Biochemist: The target is a KTSC domain-containing protein from Acidobacteriota: MPSTVIAAMHYDAASHVLTIVYRGKRGVYHYFEVPPEEYAAFRAATSKGTYLNEIFKPKGYLFERQKASASG

The starting nanobody, numbered sequentially, is: QVQLQESGGGLVQAGDSLRLSCAASGRISSIIIMGWFRQAPGKEREFVAASGRGTRYTDSVKGRFTISRNNAKNTVYLQMNSLKPEDTAVYYCVATPRPYRLGVNEEENYNYWGQGTQVTVSS

Predicted starting complex, target first:
Amino acid sequence: MPSTVIAAMHYDAASHVLTIVYRGKRGVYHYFEVPPEEYAAFRAATSKGTYLNEIFKPKGYLFERQKASASG
Amino acid sequence: QVQLQESGGGLVQAGDSLRLSCAASGRISSIIIMGWFRQAPGKEREFVAASGRGTRYTDSVKGRFTISRNNAKNTVYLQMNSLKPEDTAVYYCVATPRPYRLGVNEEENYNYWGQGTQVTVSS
Repeated sequence: MPSTVIAAMHYDAASHVLTIVYRGKRGVYHYFEVPPEEYAAFRAATSKGTYLNEIFKPKGYLFERQKASASG
Repeated sequence: QVQLQESGGGLVQAGDSLRLSCAASGRISSIIIMGWFRQAPGKEREFVAASGRGTRYTDSVKGRFTISRNNAKNTVYLQMNSLKPEDTAVYYCVATPRPYRLGVNEEENYNYWGQGTQVTVSS
């Protein structure tokens, strides 16, 4: 089912970075050292919003919020 | 409440190495992330590195700095190799019990801050 919170997800298998584009004003988050099996489970979840809040976030992956293109 | 005590700073030449240490005491069982920020003279404080579920580095130190952690001693280390004059700064140890609210590079993410240790790299 489509998420009301998540606009897009992109996973870079080479770097193990999961990028989540949130709907609204939250913006873009980069989660680091995310295993491929975590991404596979997240992508396959019936409710991506529920997976995010109840399974993914509690695992405590380090993340950075994307700033304007001034950070390089 | 948690207290952080840094050590290992000093004056070195470009190309040298230093190892910073930061020991945590007090209510330390809840600490999830430990890390380092630095502030050069006249500049804003910037994120350097953090250790939690994994590790993260600011781009300018990748490949030169390594963060590590001894959980039995509640101590975080920053091994700084190939030091450059632009690494000159006061280095602050940081810690937080809760990593989920803010990005790892954001100062507001960290509840506990050390007093800082000076690192000076002469050219």

Structural biologist: All structures and binding changes here are computed predictions, not measurements.

Biochemist: What does Gly54→Ser do in the nanobody's CDR2?

Structural biologist: Gly54 grazes the target's Glu33 and Leu62. The mutant is predicted to bind more weakly, with no reliable pose. Perhaps this spot needs glycine's small size or backbone flexibility. The starting design remains our reference, the best so far.

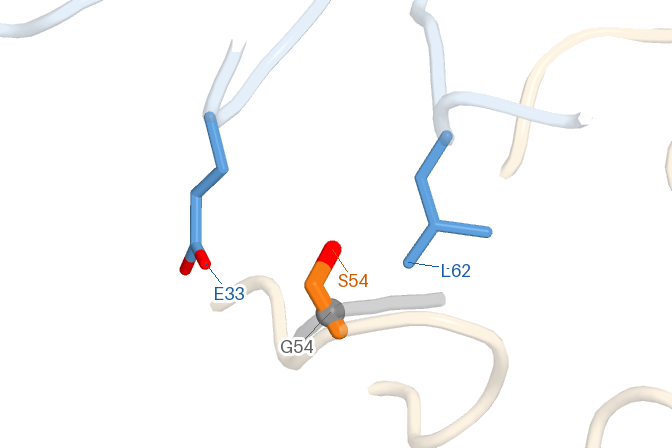
Gly54→Ser beside target Glu33 and Leu62, with the old side chain gray, the new one orange and target residues blue. Each close-up shows one of several predicted models, with close polar atoms joined by dashes; the description keeps to bonds found in a majority of the models.

Biochemist: And Pro99→Ser/Glu106→Thr, in CDR3?

Structural biologist: Pro99 brushes target Phe63, while Glu106 forms a salt bridge with target Arg65. The modelled interface deteriorates sharply, and the pose becomes uncertain. Losing the charge pair could explain it, as could loosening the loop.

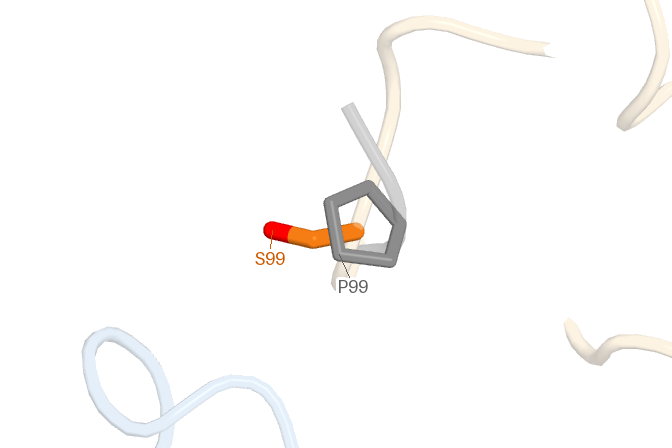
Pro99→Ser, with no target residue near enough to draw.

Biochemist: What about Gly54→Leu/Thr55→Asp?

Structural biologist: Next to the glycine, Thr55 hydrogen-bonds through its backbone to target Glu33. The pair is predicted to be strongly deleterious, leaving no dependable placement. Leucine may crowd the site, and aspartate may repel Glu33.

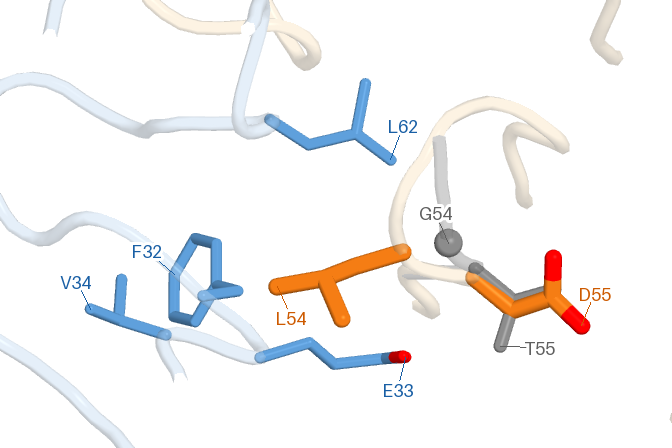
Gly54→Leu/Thr55→Asp overlaid on the reference pose, near target Phe32, Glu33, Val34 and Leu62.

Biochemist: How does Val104→Met fare?

Structural biologist: This CDR3 valine rests against target Leu62 and Glu64, and shares a backbone hydrogen bond with Phe63 in a target strand. Predicted binding is much weaker, without a convincing pose. A compact, β-branched residue probably suits that strand pairing better than a long one.

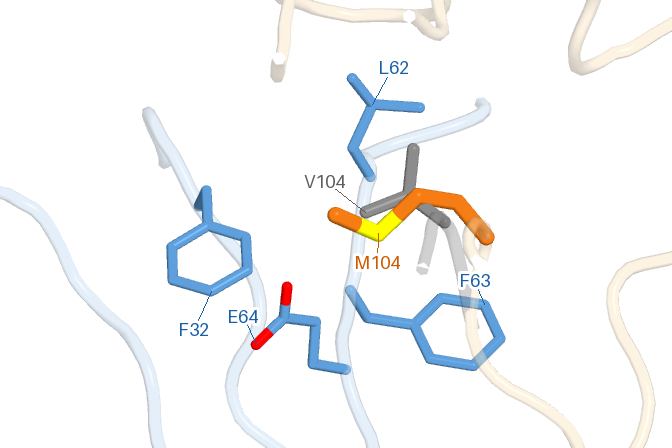
Val104→Met among target Phe32, Leu62, Phe63 and Glu64.

Biochemist: And Gly52→Arg/Asn105→Val?

Structural biologist: Gly52 in CDR2 skims target Leu62, and Asn105 in CDR3 leans on target Glu64. The modelled interface deteriorates badly, with no clear docking. Arginine may not fit, or valine may be a poor neighbour for the acid.

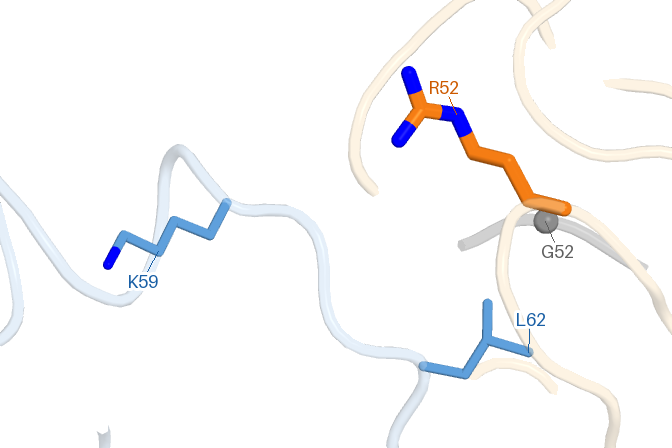
Gly52→Arg overlaid on the reference pose, near target Lys59 and Leu62.

Biochemist: What happens with Gly54→Arg/Gly103→Tyr?

Structural biologist: Both glycines make glancing contact, Gly103 with target Phe63 and Glu64. The mutant is predicted to bind far more weakly and finds no settled position. Either bulky replacement could obstruct a close approach.

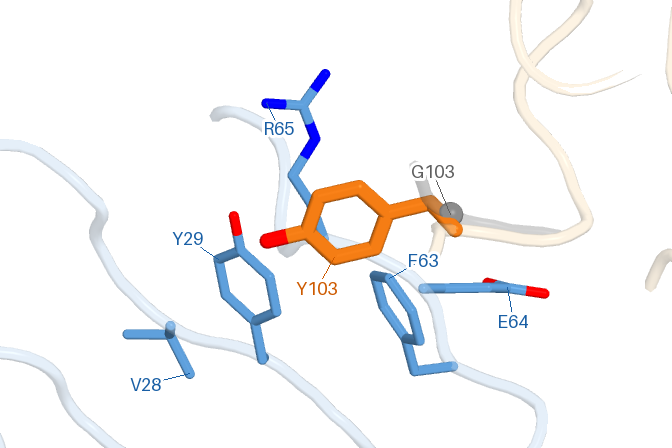
Gly103→Tyr overlaid on the reference pose, near target Tyr29, Phe63, Glu64 and Arg65.

Biochemist: And Tyr100→Asp/Leu102→Ala in CDR3?

Structural biologist: Tyr100 lies against target Lys57 and Gly60, while Leu102 brushes target Phe63 and Arg65. The modelled interface improves, making this the reference. Asp100 only grazes Phe63, and Ala102 keeps leucine's light contacts. Elsewhere, nanobody Glu108 gains a salt bridge to Arg65, while Val104 loses its packing on Glu64. Smaller side chains may let the loop resettle, though neither swap can take sole credit.

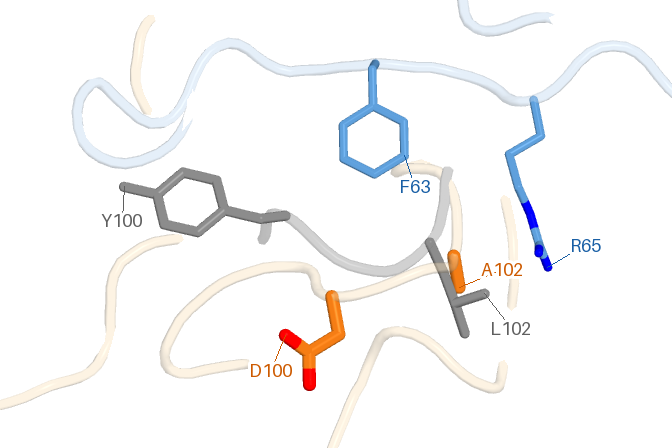
Tyr100→Asp/Leu102→Ala near target Phe63 and Arg65, with the old nanobody overlaid on the new pose.

Biochemist: From there, what does Arg56→Thr/Ala102→Gln do?

Structural biologist: Arg56 in CDR2 packs against target Phe32 and pairs with target Glu64; Ala102 makes only those light contacts. The swaps are predicted to be highly deleterious, and no trustworthy pose emerges. Threonine lacks arginine's reach and charge, though glutamine may contribute.

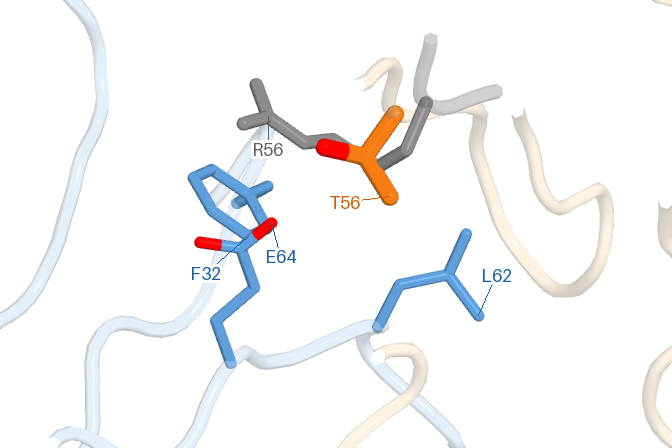
Arg56→Thr near target Phe32, Leu62 and Glu64.

Biochemist: How about Arg53→Asn/Pro99→Phe?

Structural biologist: Arg53 in CDR2 lies along target Lys59, Gly60 and Tyr61, hydrogen-bonding to Tyr61 and the Lys59 backbone. Pro99 still just grazes Phe63. This mutant is predicted to bind more tightly and becomes the reference. Asn53 keeps the Lys59 bond and packing on Gly60 and Tyr61, while Phe99 settles against target Leu62 and Phe63. Covering that hydrophobic patch plausibly helps, as might removing a positive charge beside Lys59.

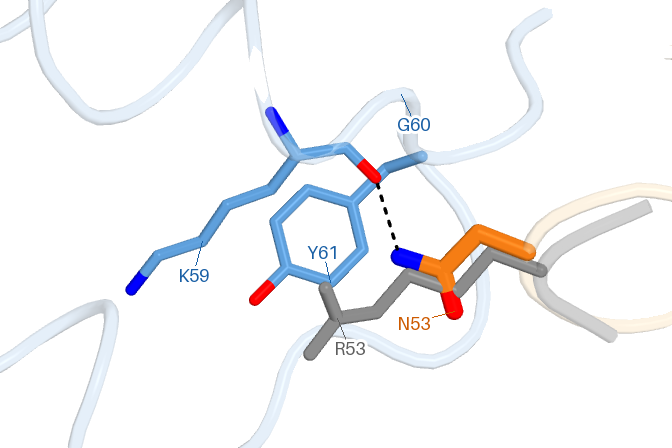
Arg53→Asn beside target Lys59, Gly60 and Tyr61.

Biochemist: And Arg56→Ser/Ala102→Gly?

Structural biologist: Arg56 now touches target Leu62 as well as Phe32 and Glu64, and Ala102 still brushes Phe63 and Arg65. Predicted binding falls steeply, leaving the pose unresolved. Serine cannot make the salt bridge, and glycine may slacken CDR3.

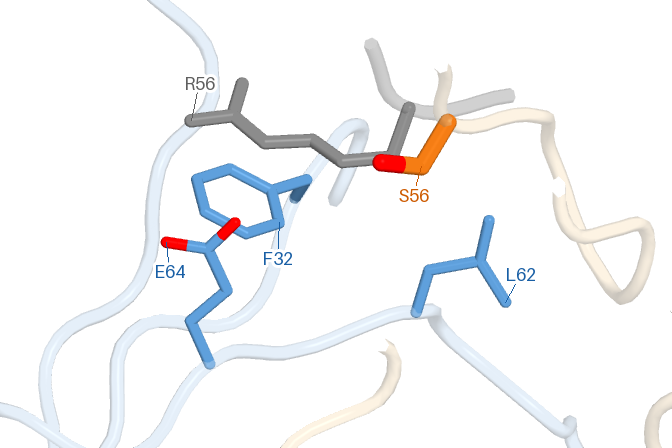
Arg56→Ser near target Phe32, Leu62 and Glu64.

Biochemist: What about Arg56→Ser/Gly103→Ser?

Structural biologist: The arginine has those same partners, and Gly103 skims target Phe63, Glu64 and Arg65. The modelled interface deteriorates severely, again without a credible pose. Losing Arg56 is the common thread in these mutants, although it never changes alone.

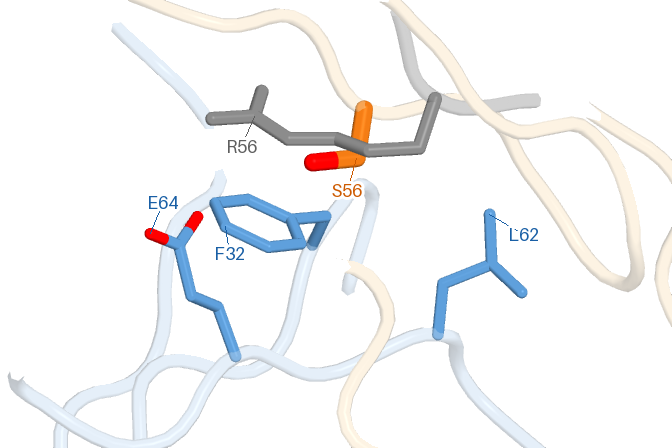
Arg56→Ser beside target Phe32, Leu62 and Glu64.

Biochemist: And Gly54→Asn/Phe99→Leu?

Structural biologist: Gly54 grazes target Glu33 and Leu62, and Phe99 covers Leu62 and Phe63. The combination is predicted to be deleterious. Leu99 keeps both partners. Asn54 packs against Glu33 and Leu62 and bonds to the target's Phe32 backbone, and nanobody Val104 gains contact with Leu62. However, nanobody Asn53 loses Tyr61 and Thr55 loses its bond to Glu33, suggesting that the added side chain displaces its neighbours.

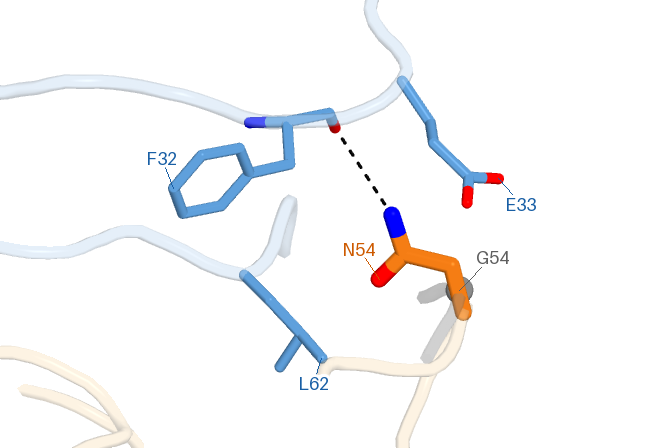
Gly54→Asn beside target Phe32, Glu33 and Leu62.

Biochemist: What does Gly54→Lys do alone?

Structural biologist: The glycine sits by target Glu33, a potential partner for lysine. Binding is predicted to be far weaker, with no reliable pose. Room or backbone shape seems to matter more here than complementary charge.

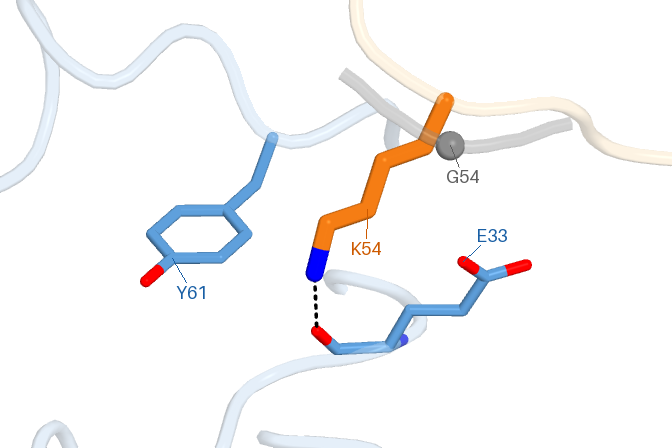
Gly54→Lys near target Glu33 and Tyr61.

Biochemist: And Asn53→Leu/Gly54→Leu?

Structural biologist: Beside that glycine, Asn53 bonds to the target's Lys59 backbone and touches Gly60 and Tyr61. The modelled interface deteriorates greatly, and placement is uncertain. Leucine's side chain cannot hydrogen-bond, and replacing Gly54 probably adds to the cost.

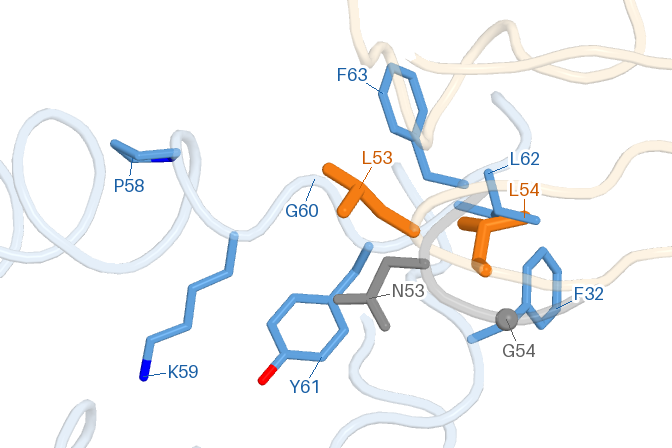
Asn53→Leu/Gly54→Leu overlaid on the reference pose, near target Lys59, Gly60, Tyr61 and Leu62.

Biochemist: How does Asn53→Arg/Ala102→Gly compare?

Structural biologist: Asn53 holds the target loop at Lys59, and Ala102 lightly contacts Phe63 and Arg65. The mutant is predicted to bind more weakly. Arg53 recovers its earlier contacts, Gly102 keeps alanine's, and nanobody Val104 packs against target Leu62 and Glu64. But Arg101 in CDR3 loses its backbone hydrogen bond to target Tyr29. A floppier loop or charge repulsion at Lys59 could be responsible.

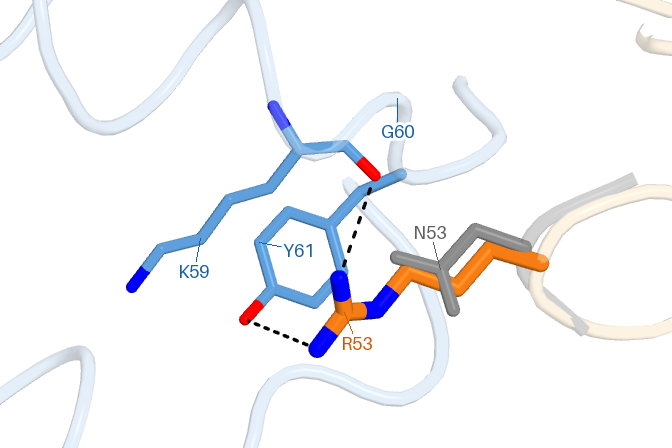
Asn53→Arg beside target Lys59, Gly60 and Tyr61.

Biochemist: What about Arg101→Tyr?

Structural biologist: In the reference, Arg101 makes that backbone bond to target Tyr29. The swap is predicted to be beneficial, and it carries forward into a new reference. Tyr101 keeps the bond and adds packing against target Arg65. An aromatic ring can lie favorably against arginine, which probably beats having another positive charge nearby.

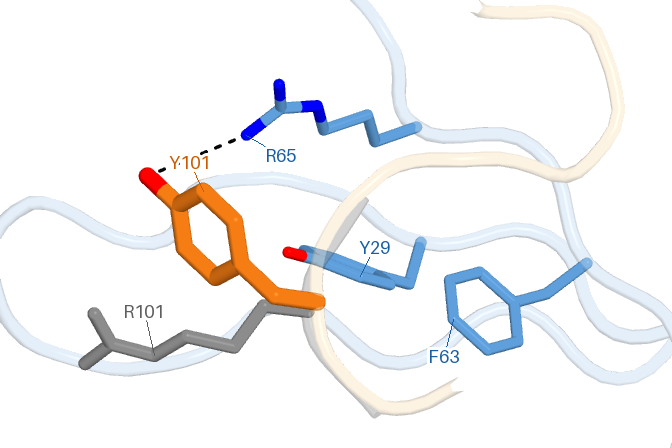
Arg101→Tyr near target Tyr29, Phe63 and Arg65.

Biochemist: And Tyr101→Thr/Glu107→Pro?

Structural biologist: Tyr101 engages target Tyr29 and Arg65, whereas Glu107 in CDR3 has no lasting target contact. The modelled interface deteriorates. Thr101 retains the backbone bond but loses Arg65, and Pro107 gains no partner. The missing ring is a likely cause, though proline could also reshape the loop.

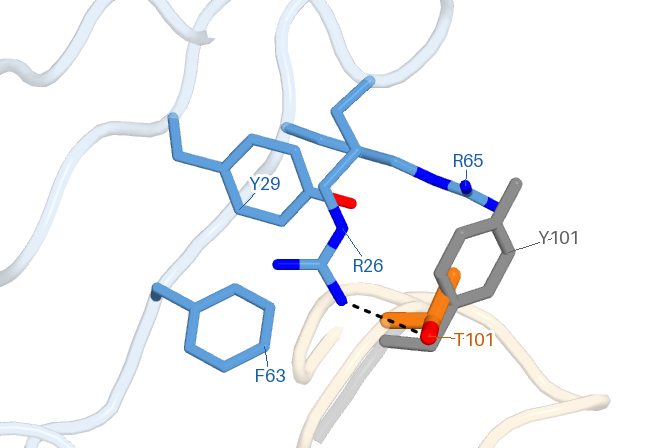
Tyr101→Thr near target Arg26, Tyr29, Phe63 and Arg65.

Biochemist: What does Tyr101→Leu do?

Structural biologist: It replaces the ring resting on target Arg65, and predicted binding weakens. Leu101 keeps the Tyr29 bond but not the Arg65 packing, so hydrophobicity alone appears insufficient.

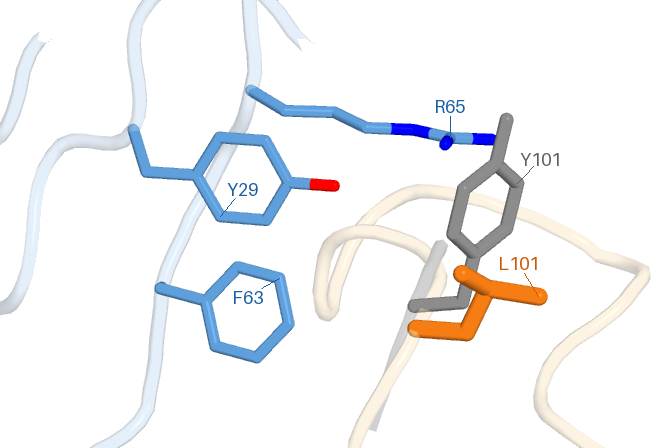
Tyr101→Leu near target Tyr29, Phe63 and Arg65.

Biochemist: And Tyr101→His/Val104→His?

Structural biologist: Tyr101 has the same partners, and Val104 pairs with the target's Phe63 backbone. The mutant is predicted to bind much more weakly. His101 bonds through its backbone to Tyr29 and Arg65 but loses the packing. His104 keeps the pairing, adds another bond to Phe63, and presses against target Phe32, Leu62, Phe63 and Glu64. Nanobody Ile32, Ala50 and Asn53 gain contacts too, while Asn105 loses Glu64. These mostly added contacts do not explain so large a drop.

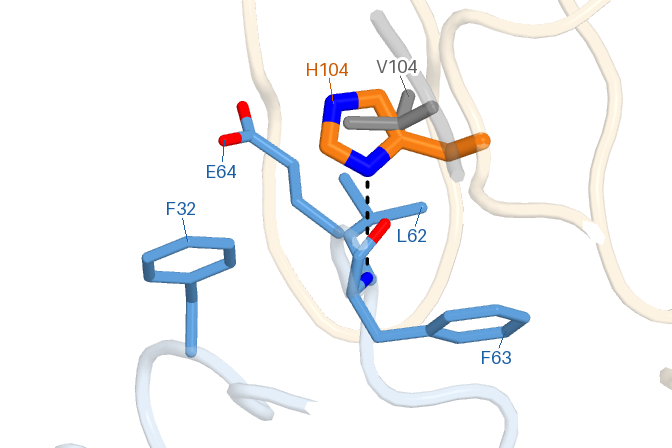
Val104→His among target Phe32, Leu62, Phe63 and Glu64.

Biochemist: Which design is best overall?

Structural biologist: The one carrying Arg53→Asn/Pro99→Phe/Tyr100→Asp/Arg101→Tyr/Leu102→Ala. It is predicted to bind far more tightly than the start, with moderate confidence in its interface.

Its sequence is: QVQLQESGGGLVQAGDSLRLSCAASGRISSIIIMGWFRQAPGKEREFVAASGNGTRYTDSVKGRFTISRNNAKNTVYLQMNSLKPEDTAVYYCVATPRFDYAGVNEEENYNYWGQGTQVTVSS

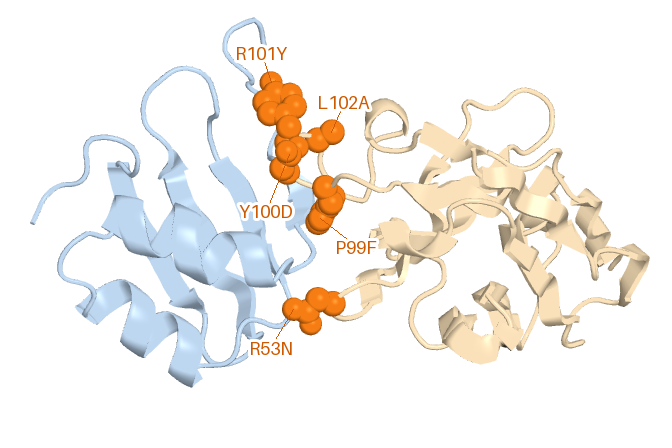
The final complex, with the target pale blue, the nanobody pale orange and changed side chains as orange spheres.

Biochemist: So what does this target want from a binder?

Structural biologist: The predictions favor hydrophobic cover for target Leu62 and Phe63, supplied by nanobody Ile33 and Phe99, with complementary charges alongside. Nanobody Arg56 pairs with target Glu64, which Asn105 also touches. Target Arg65 takes the acids Glu106 and Glu108, plus the Tyr101 ring.

They also favor keeping the hydrogen bonds from nanobody Thr55 to target Glu33, Tyr101 to Tyr29, and compact Val104 to Phe63, with polar Asn53 bonding to the Lys59 backbone. Asp100 and Ala102 are favored as a pair.

Avoid replacing the nanobody's Gly54, shortening Arg56 or enlarging Val104. More tentatively, keep its Gly52 and Gly103. Extra contacts alone do not ensure a better predicted interface.